Replacing residues in a nanobody against a MarR family regulator

The target is a protein annotated as a MarR family transcriptional regulator. The site is a largely helical surface that runs out to the end of the chain shown, with an exposed phenylalanine among polar and charged neighbours.

Target sequence: MIKLKRVYLDAEEEDGFRILVDRLWPRGISKEKAHLDLWLKEIAPSNEARKAFDHVPERFASFAKKYQQELSFEEEKTRAVSELTQLMKEHPVITFVYGAKNEHQNHAVVLKEFIEKEVYK

Starting nanobody sequence: DVQLVESGGGLVQAGGSLRLSCAASGFTLSDYDMYWGRQAPGKGREWVSGITMRTGATYYADSVKGRFTISRDNAKNTLYLQMNNLKPEDTALYYCARKDIFNGGKDYWGQGTQVTVSS

Every structure and outcome here is computed, and no affinity has been measured. Residues are numbered sequentially along each chain, not by an antibody scheme.

In the starting model, binder residues D33, Y35, W47, T52, Y59 and K99 surround target F73. The binder's CDR2 meets target E118 through T52, R54 and T55, while its CDR3 reaches target T78, S82 and V119. Each variant is built on the best design so far and compared with it.

The first replacement is G50V in CDR2, where the glycine only grazes target F73. With this change, predicted affinity falls sharply. The variant has no reliable placement on the target, so its contacts cannot be read. Glycine has no side chain, and there may be no room for one so near the target's ring.

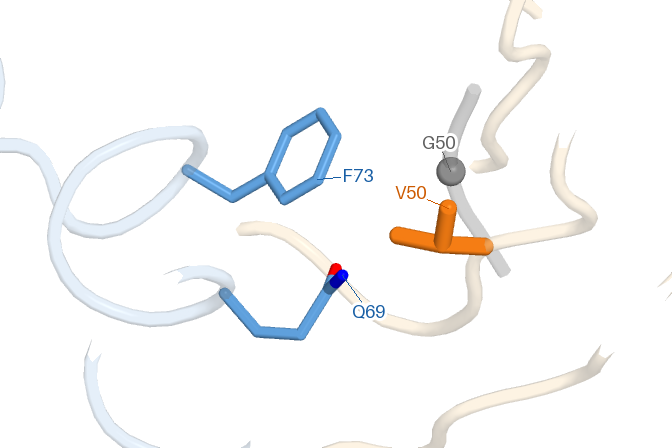
G50V near target Q69 and F73, with the old residue in gray, the new one in orange and target residues in blue. Dashes in these pictures mark polar contacts in a single prediction; the text counts only contacts that most of the models share.

R54Q replaces a CDR2 arginine that lies against target E118 and K121 and hydrogen bonds to the backbone of E118 and V119. Once it is made, the binder is expected to grip far more loosely than the starting design. No dependable bound structure emerges. Glutamine can donate hydrogen bonds, but may lack the reach and positive charge that suit these backbone carbonyls.

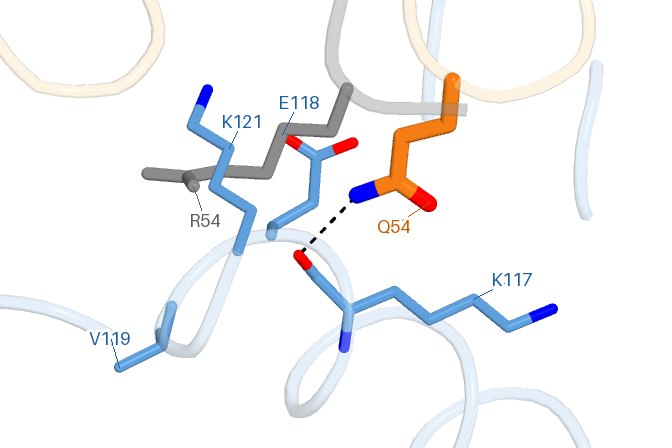
R54Q with target K117, E118, V119 and K121.

I51W enlarges a CDR2 residue that makes only glancing contact with target F73. Judged against the starting design, the variant's modelled hold is looser. The tryptophan still only brushes F73. Binder K99 gains a hydrogen bond to that residue's backbone, but binder D33 loses its packing there, and binder T52 loses its packing and hydrogen bond with target E118. The added bulk probably displaces useful neighbours.

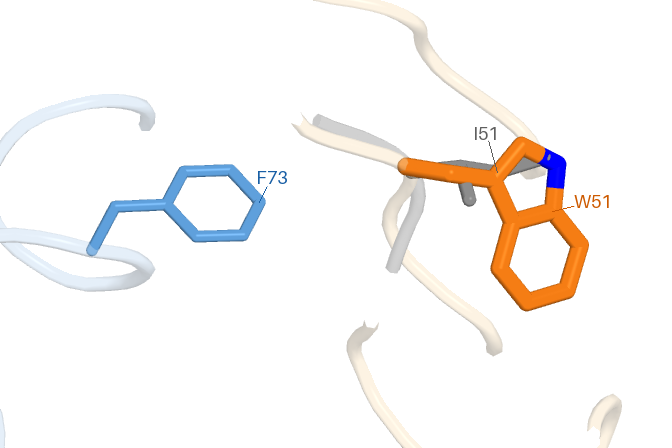
I51W beside target F73.

T58I changes a CDR2 threonine that scarcely reaches target K65. The computed effect on binding is favorable, and this becomes the best design so far. Isoleucine has just as little to do with K65, so the contacts do not explain the gain. I58 is carried forward.

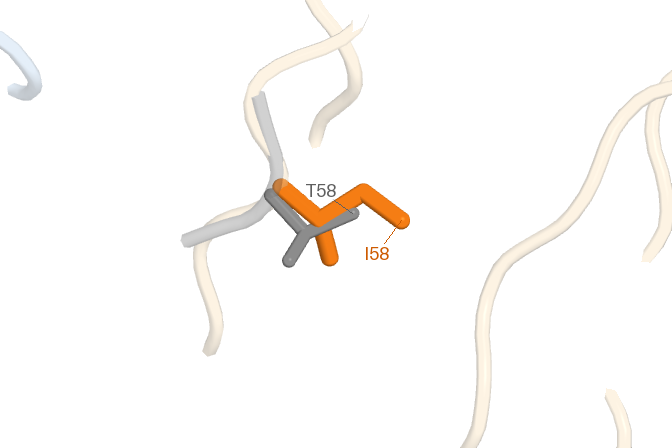
T58I, with no target residue close enough to be drawn.

R54I revisits the binder's arginine, which in the updated design rests on target E118 and V119 and hydrogen bonds to the backbone of target Y120. The variant is predicted to be much less able to bind, and the model finds no convincing position for it. An isoleucine side chain cannot donate a hydrogen bond and, like glutamine, is shorter than arginine and uncharged, which may account for both losses.

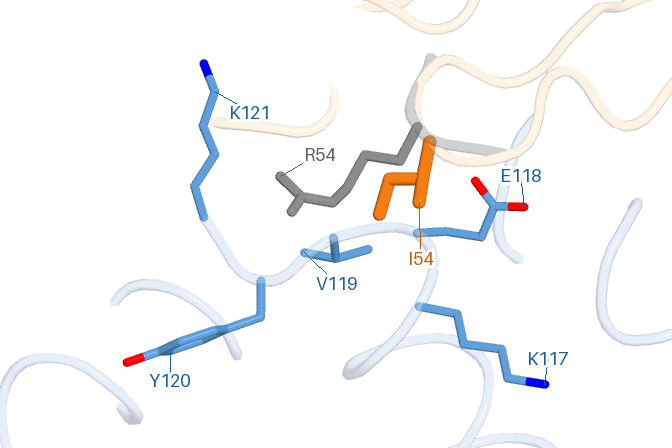
R54I laid onto the earlier design's pose, with target K117, E118, V119, Y120 and K121.

M53R alters the adjacent CDR2 residue, a methionine in faint contact with target E118. Against the best design so far, it confers improved predicted binding. The arginine forms a hydrogen bond to the backbone of E118. It also brings its positive charge near target K121, but the new bond seems to outweigh any repulsion. R53 is kept alongside I58.

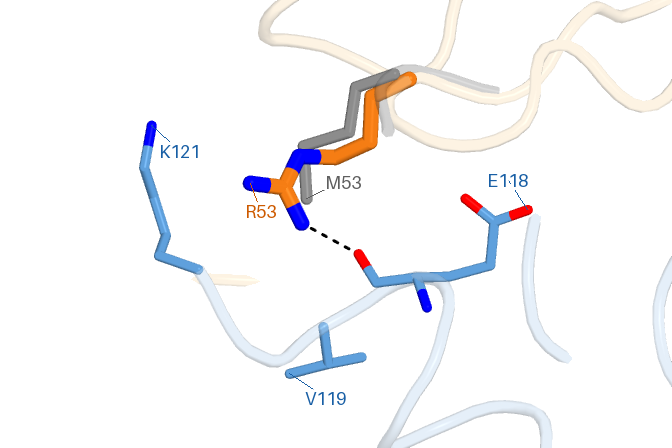
M53R with target E118, V119 and K121.

K99V shortens a CDR3 lysine that lies across target F73 and T78. With valine here, affinity is expected to drop steeply. The binder adopts a different pose, in which V99 meets target K3, outside the original site. Lysine's long side chain is probably needed to span F73 and T78.

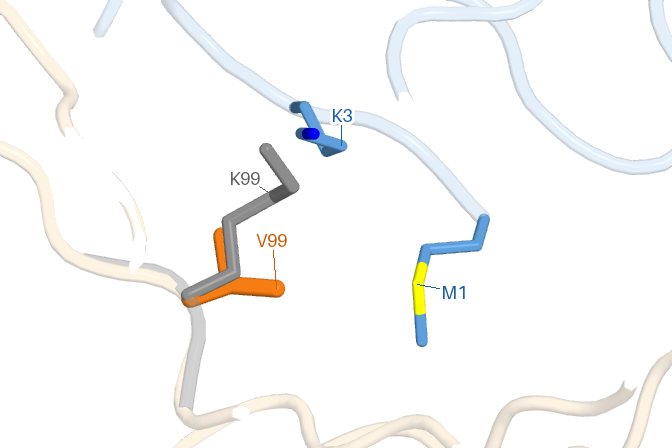
K99V near target M1 and K3, with the old binder laid onto the new pose.

G105T adds a side chain to a CDR3 glycine that skims target T78 and S82. Once it is made, the modelled grip is far weaker than that of the best design so far. The threonine contacts target R79, but binder F102 leaves target V119, and the backbone of binder G104 loses its hydrogen bond to target S82. Glycine may permit a loop shape that a branched residue cannot easily adopt.

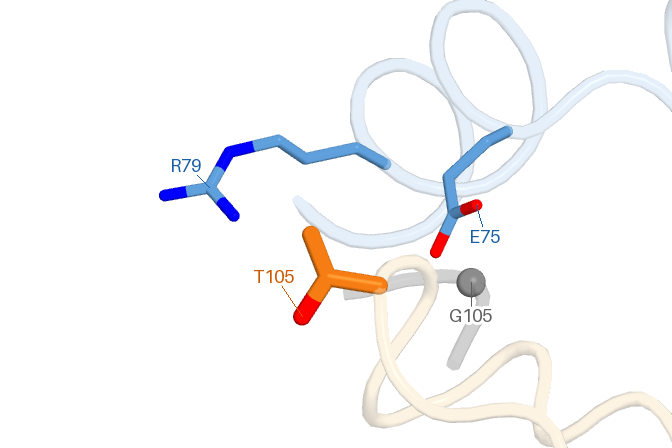
G105T near target E75 and R79, with the old binder laid onto the new pose.

G50W puts tryptophan in place of the CDR2 glycine at the edge of target F73. Compared with the best design so far, its predicted hold is much looser, and no trustworthy complex results. Since valine and tryptophan fare alike despite their different sizes, the likely requirement is empty space.

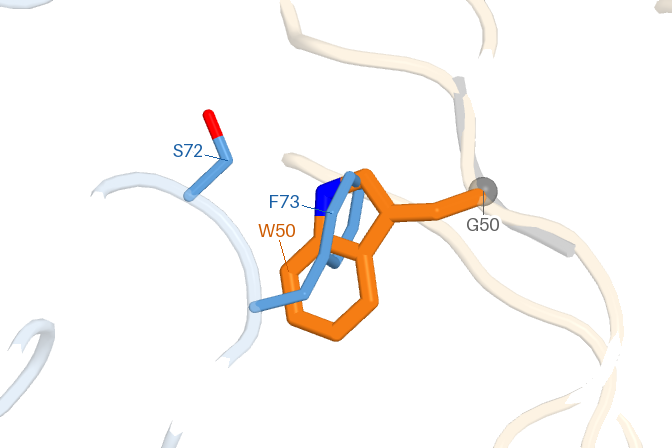
G50W laid onto the earlier design's pose, with target S72 and F73.

D33H replaces a CDR1 aspartate that touches target F73 and sits near target E118, which is also negatively charged. The predicted effect on binding is favorable. Histidine keeps the F73 contact and also packs against target S72 and E118. It probably helps both by removing charge repulsion and by offering a broader surface. H33 joins R53 and I58 in the best design so far.

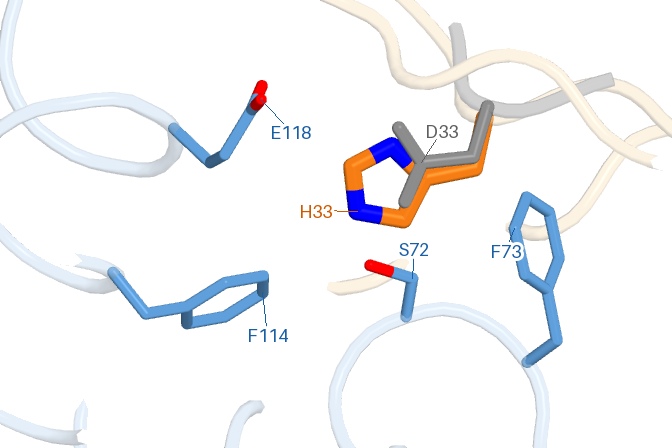
D33H among target S72, F73, F114 and E118.

T55K changes a CDR2 threonine that nestles against target K117 and E118, hydrogen bonding to E118 through both backbone and side chain. The variant is expected to be far less able to bind. Lysine merely grazes K117 and forms no salt bridge with E118. Binder H33 and T52 also lose their packing on target E118, as does binder R54 on target K117. The long side chain apparently disrupts a close fit.

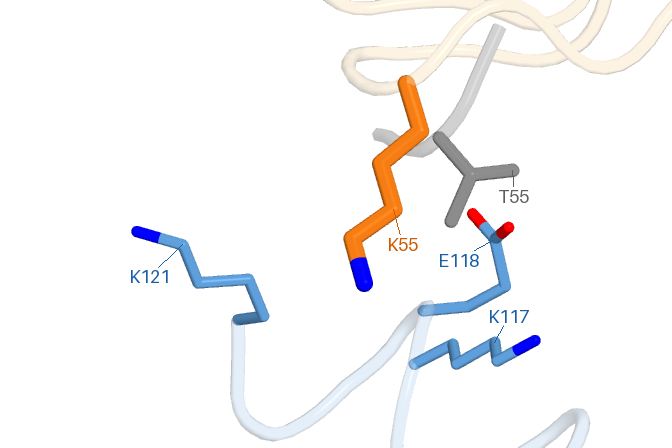
T55K with target K117, E118 and K121.

Y59D replaces a CDR2 tyrosine that spreads over target K65, Q68, Q69 and F73. Relative to the best design so far, it greatly diminishes computed binding. Aspartate retains only Q69, and the backbone of binder T55 loses its hydrogen bond to target E118. A negative charge near target K65 appears to be a poor substitute for the ring's coverage.

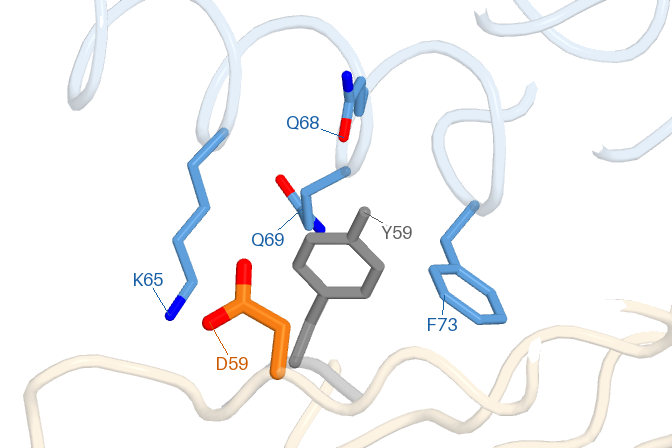
Y59D with target K65, Q68, Q69 and F73.

Y59L exchanges the same tyrosine, with its broad contact from target K65 to F73, for leucine. In this case affinity is predicted to decrease. Leucine reaches target K65, Q69 and F73 but misses Q68. The loss is smaller than with aspartate, suggesting that nonpolar bulk does part of tyrosine's job.

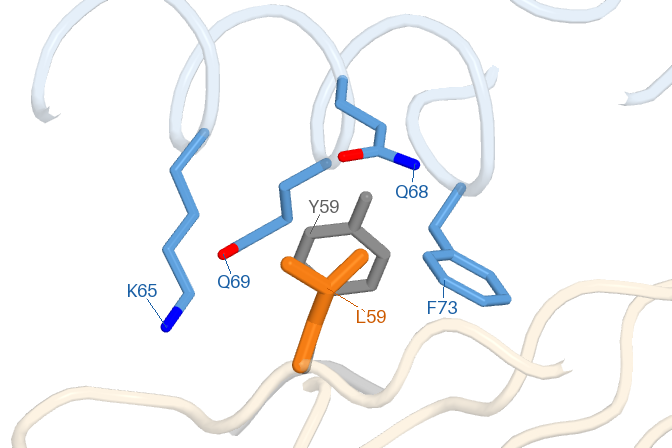
Y59L against target K65, Q68, Q69 and F73.

T52F replaces a CDR2 threonine that touches target F73 and E118 and hydrogen bonds to the latter. Once it is made, the binder is expected to hold on far more loosely than the best design so far. Its position on the target becomes uncertain. Phenylalanine lacks the hydroxyl and is probably too large for the space between those residues.

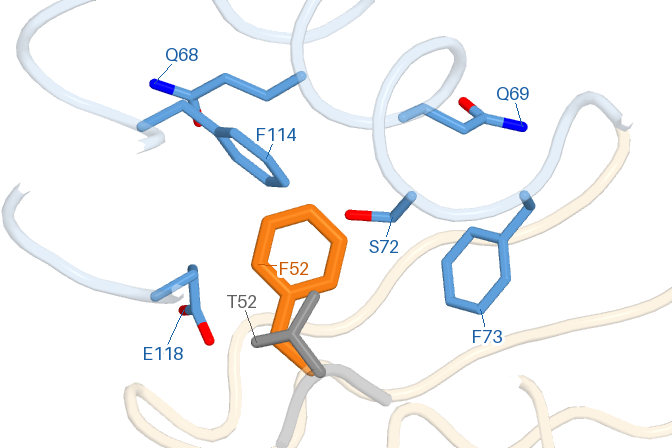
T52F among target Q68, Q69, S72, F73, F114 and E118.

Y35M changes a CDR1 tyrosine that leans on target F73. Judged against the best design so far, the variant's computed hold is weaker. Methionine still touches F73, but the CDR3 contacts shift. Binder K99 trades its packing and hydrogen bond with target T78 for a bond to the F73 backbone. Binder I101 gains packing on target T78 and V81 while losing its backbone hydrogen bond to target S82. The rigid tyrosine ring may help to position CDR3.

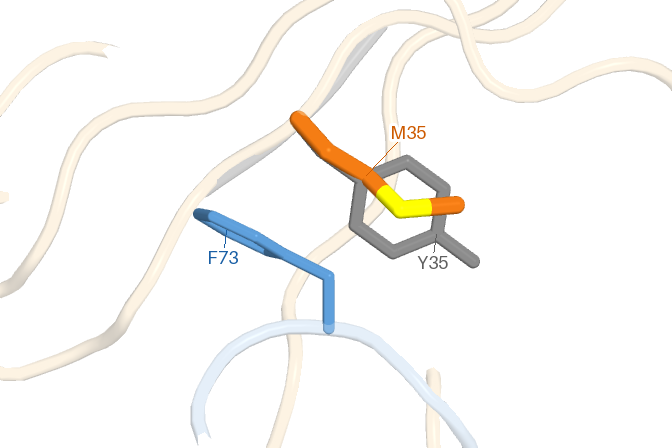
Y35M beside target F73.

T52Y returns to the binder threonine that sits against target F73 and bonds to target E118. The modelled effect on binding is strongly unfavorable, and no reliable bound arrangement is found. Having a hydroxyl does not rescue an aromatic ring here, which points to size as the problem shared with phenylalanine.

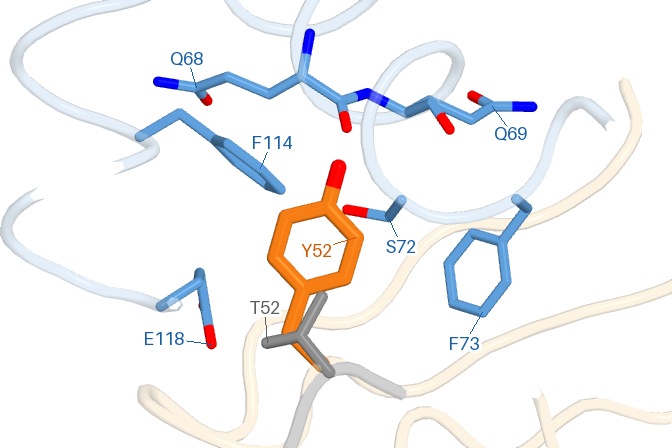
T52Y laid onto the earlier design's pose, with target Q68, Q69, S72, F73, F114 and E118.

T55N puts asparagine in place of the binder threonine that contacts target K117 and bonds to target E118. The variant is predicted to be less able to bind. It keeps the K117 contact and its backbone hydrogen bond to E118, but loses the side-chain bond and the packing on E118. Preserving part of the arrangement may be why it costs less than lysine.

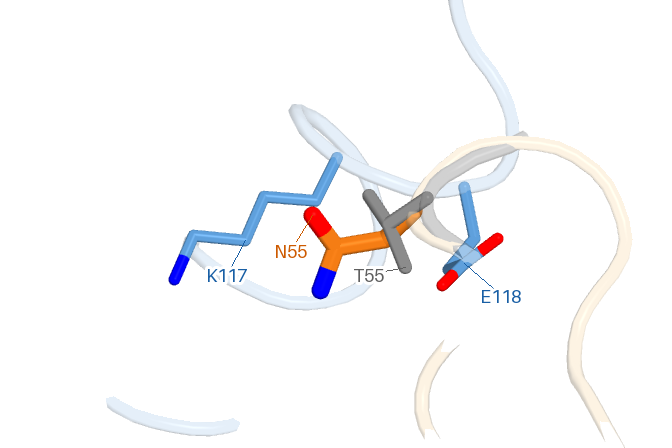
T55N with target K117 and E118.

Y59K places lysine where the binder's tyrosine covers target K65, Q68, Q69 and F73. Against the best design so far, it confers greatly diminished predicted binding. The complex cannot be modelled with confidence. Repulsion from target K65 may contribute, but aspartate also does very poorly, so the loss of a broad, uncharged surface is the likelier common cause.

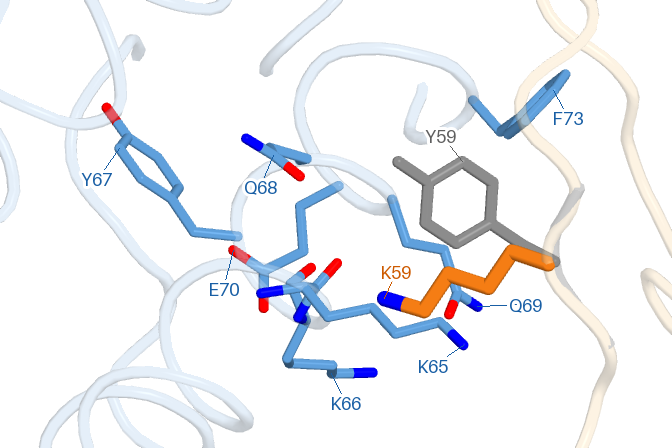
Y59K laid onto the earlier design's pose, with target K65 through E70 and F73.

T55R substitutes arginine for the binder threonine lying against target K117 and hydrogen bonded to target E118. With this replacement, affinity is expected to decline. Arginine packs against E118 and forms a salt bridge with it, yet the threonine's hydrogen bonds are gone. Binder H33 and T52 also lose their packing on E118, and binder R53 its bond to that residue's backbone. The salt bridge seems not to repay the network it disturbs.

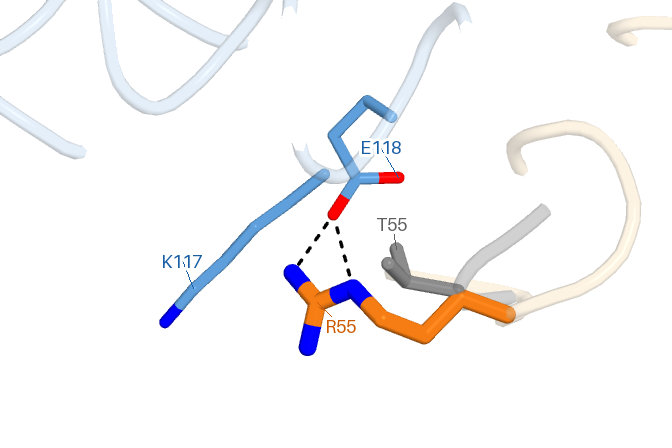
T55R beside target K117 and E118.

The best design overall carries D33H, M53R and T58I. It is predicted to bind far better than the starting nanobody, and its interface is modelled with confidence.

Final sequence: DVQLVESGGGLVQAGGSLRLSCAASGFTLSDYHMYWGRQAPGKGREWVSGITRRTGAIYYADSVKGRFTISRDNAKNTLYLQMNNLKPEDTALYYCARKDIFNGGKDYWGQGTQVTVSS

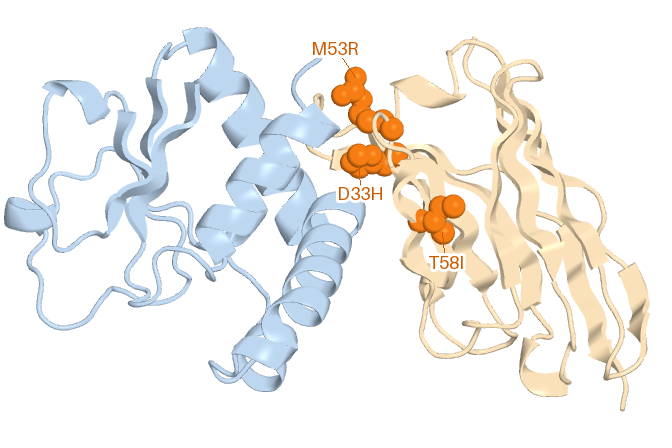
The final complex, with the target in pale blue, the binder in pale orange and the side chains changed by D33H, M53R and T58I as orange spheres.

The predictions favor a binder that encloses target F73 and surrounds target E118 with hydrogen bond donors. Around F73, binder H33, Y35, W47 and Y59 supply rings and K99 supplies a long side chain. Tyrosine is preferred to every alternative tried at binder positions 35 and 59. Around E118, the models favor compact threonines at binder positions 52 and 55, histidine over aspartate at 33, and arginines at 53 and 54 that reach the target's backbone. In CDR3, binder F102 covers target T85 and V119, while the backbones of binder I101 and G104 bond to target S82. Isoleucine is favored at binder position 58 for reasons the contacts leave open.

On the binder, the predictions argue against adding side chains at G50 or G105, putting large rings at 51 or 52, shortening R54 or K99, and placing a charge at 59. They also disfavor a long positive residue at 55, where a close, hydrogen-bonded fit to target E118 appears to matter more than an opposite charge.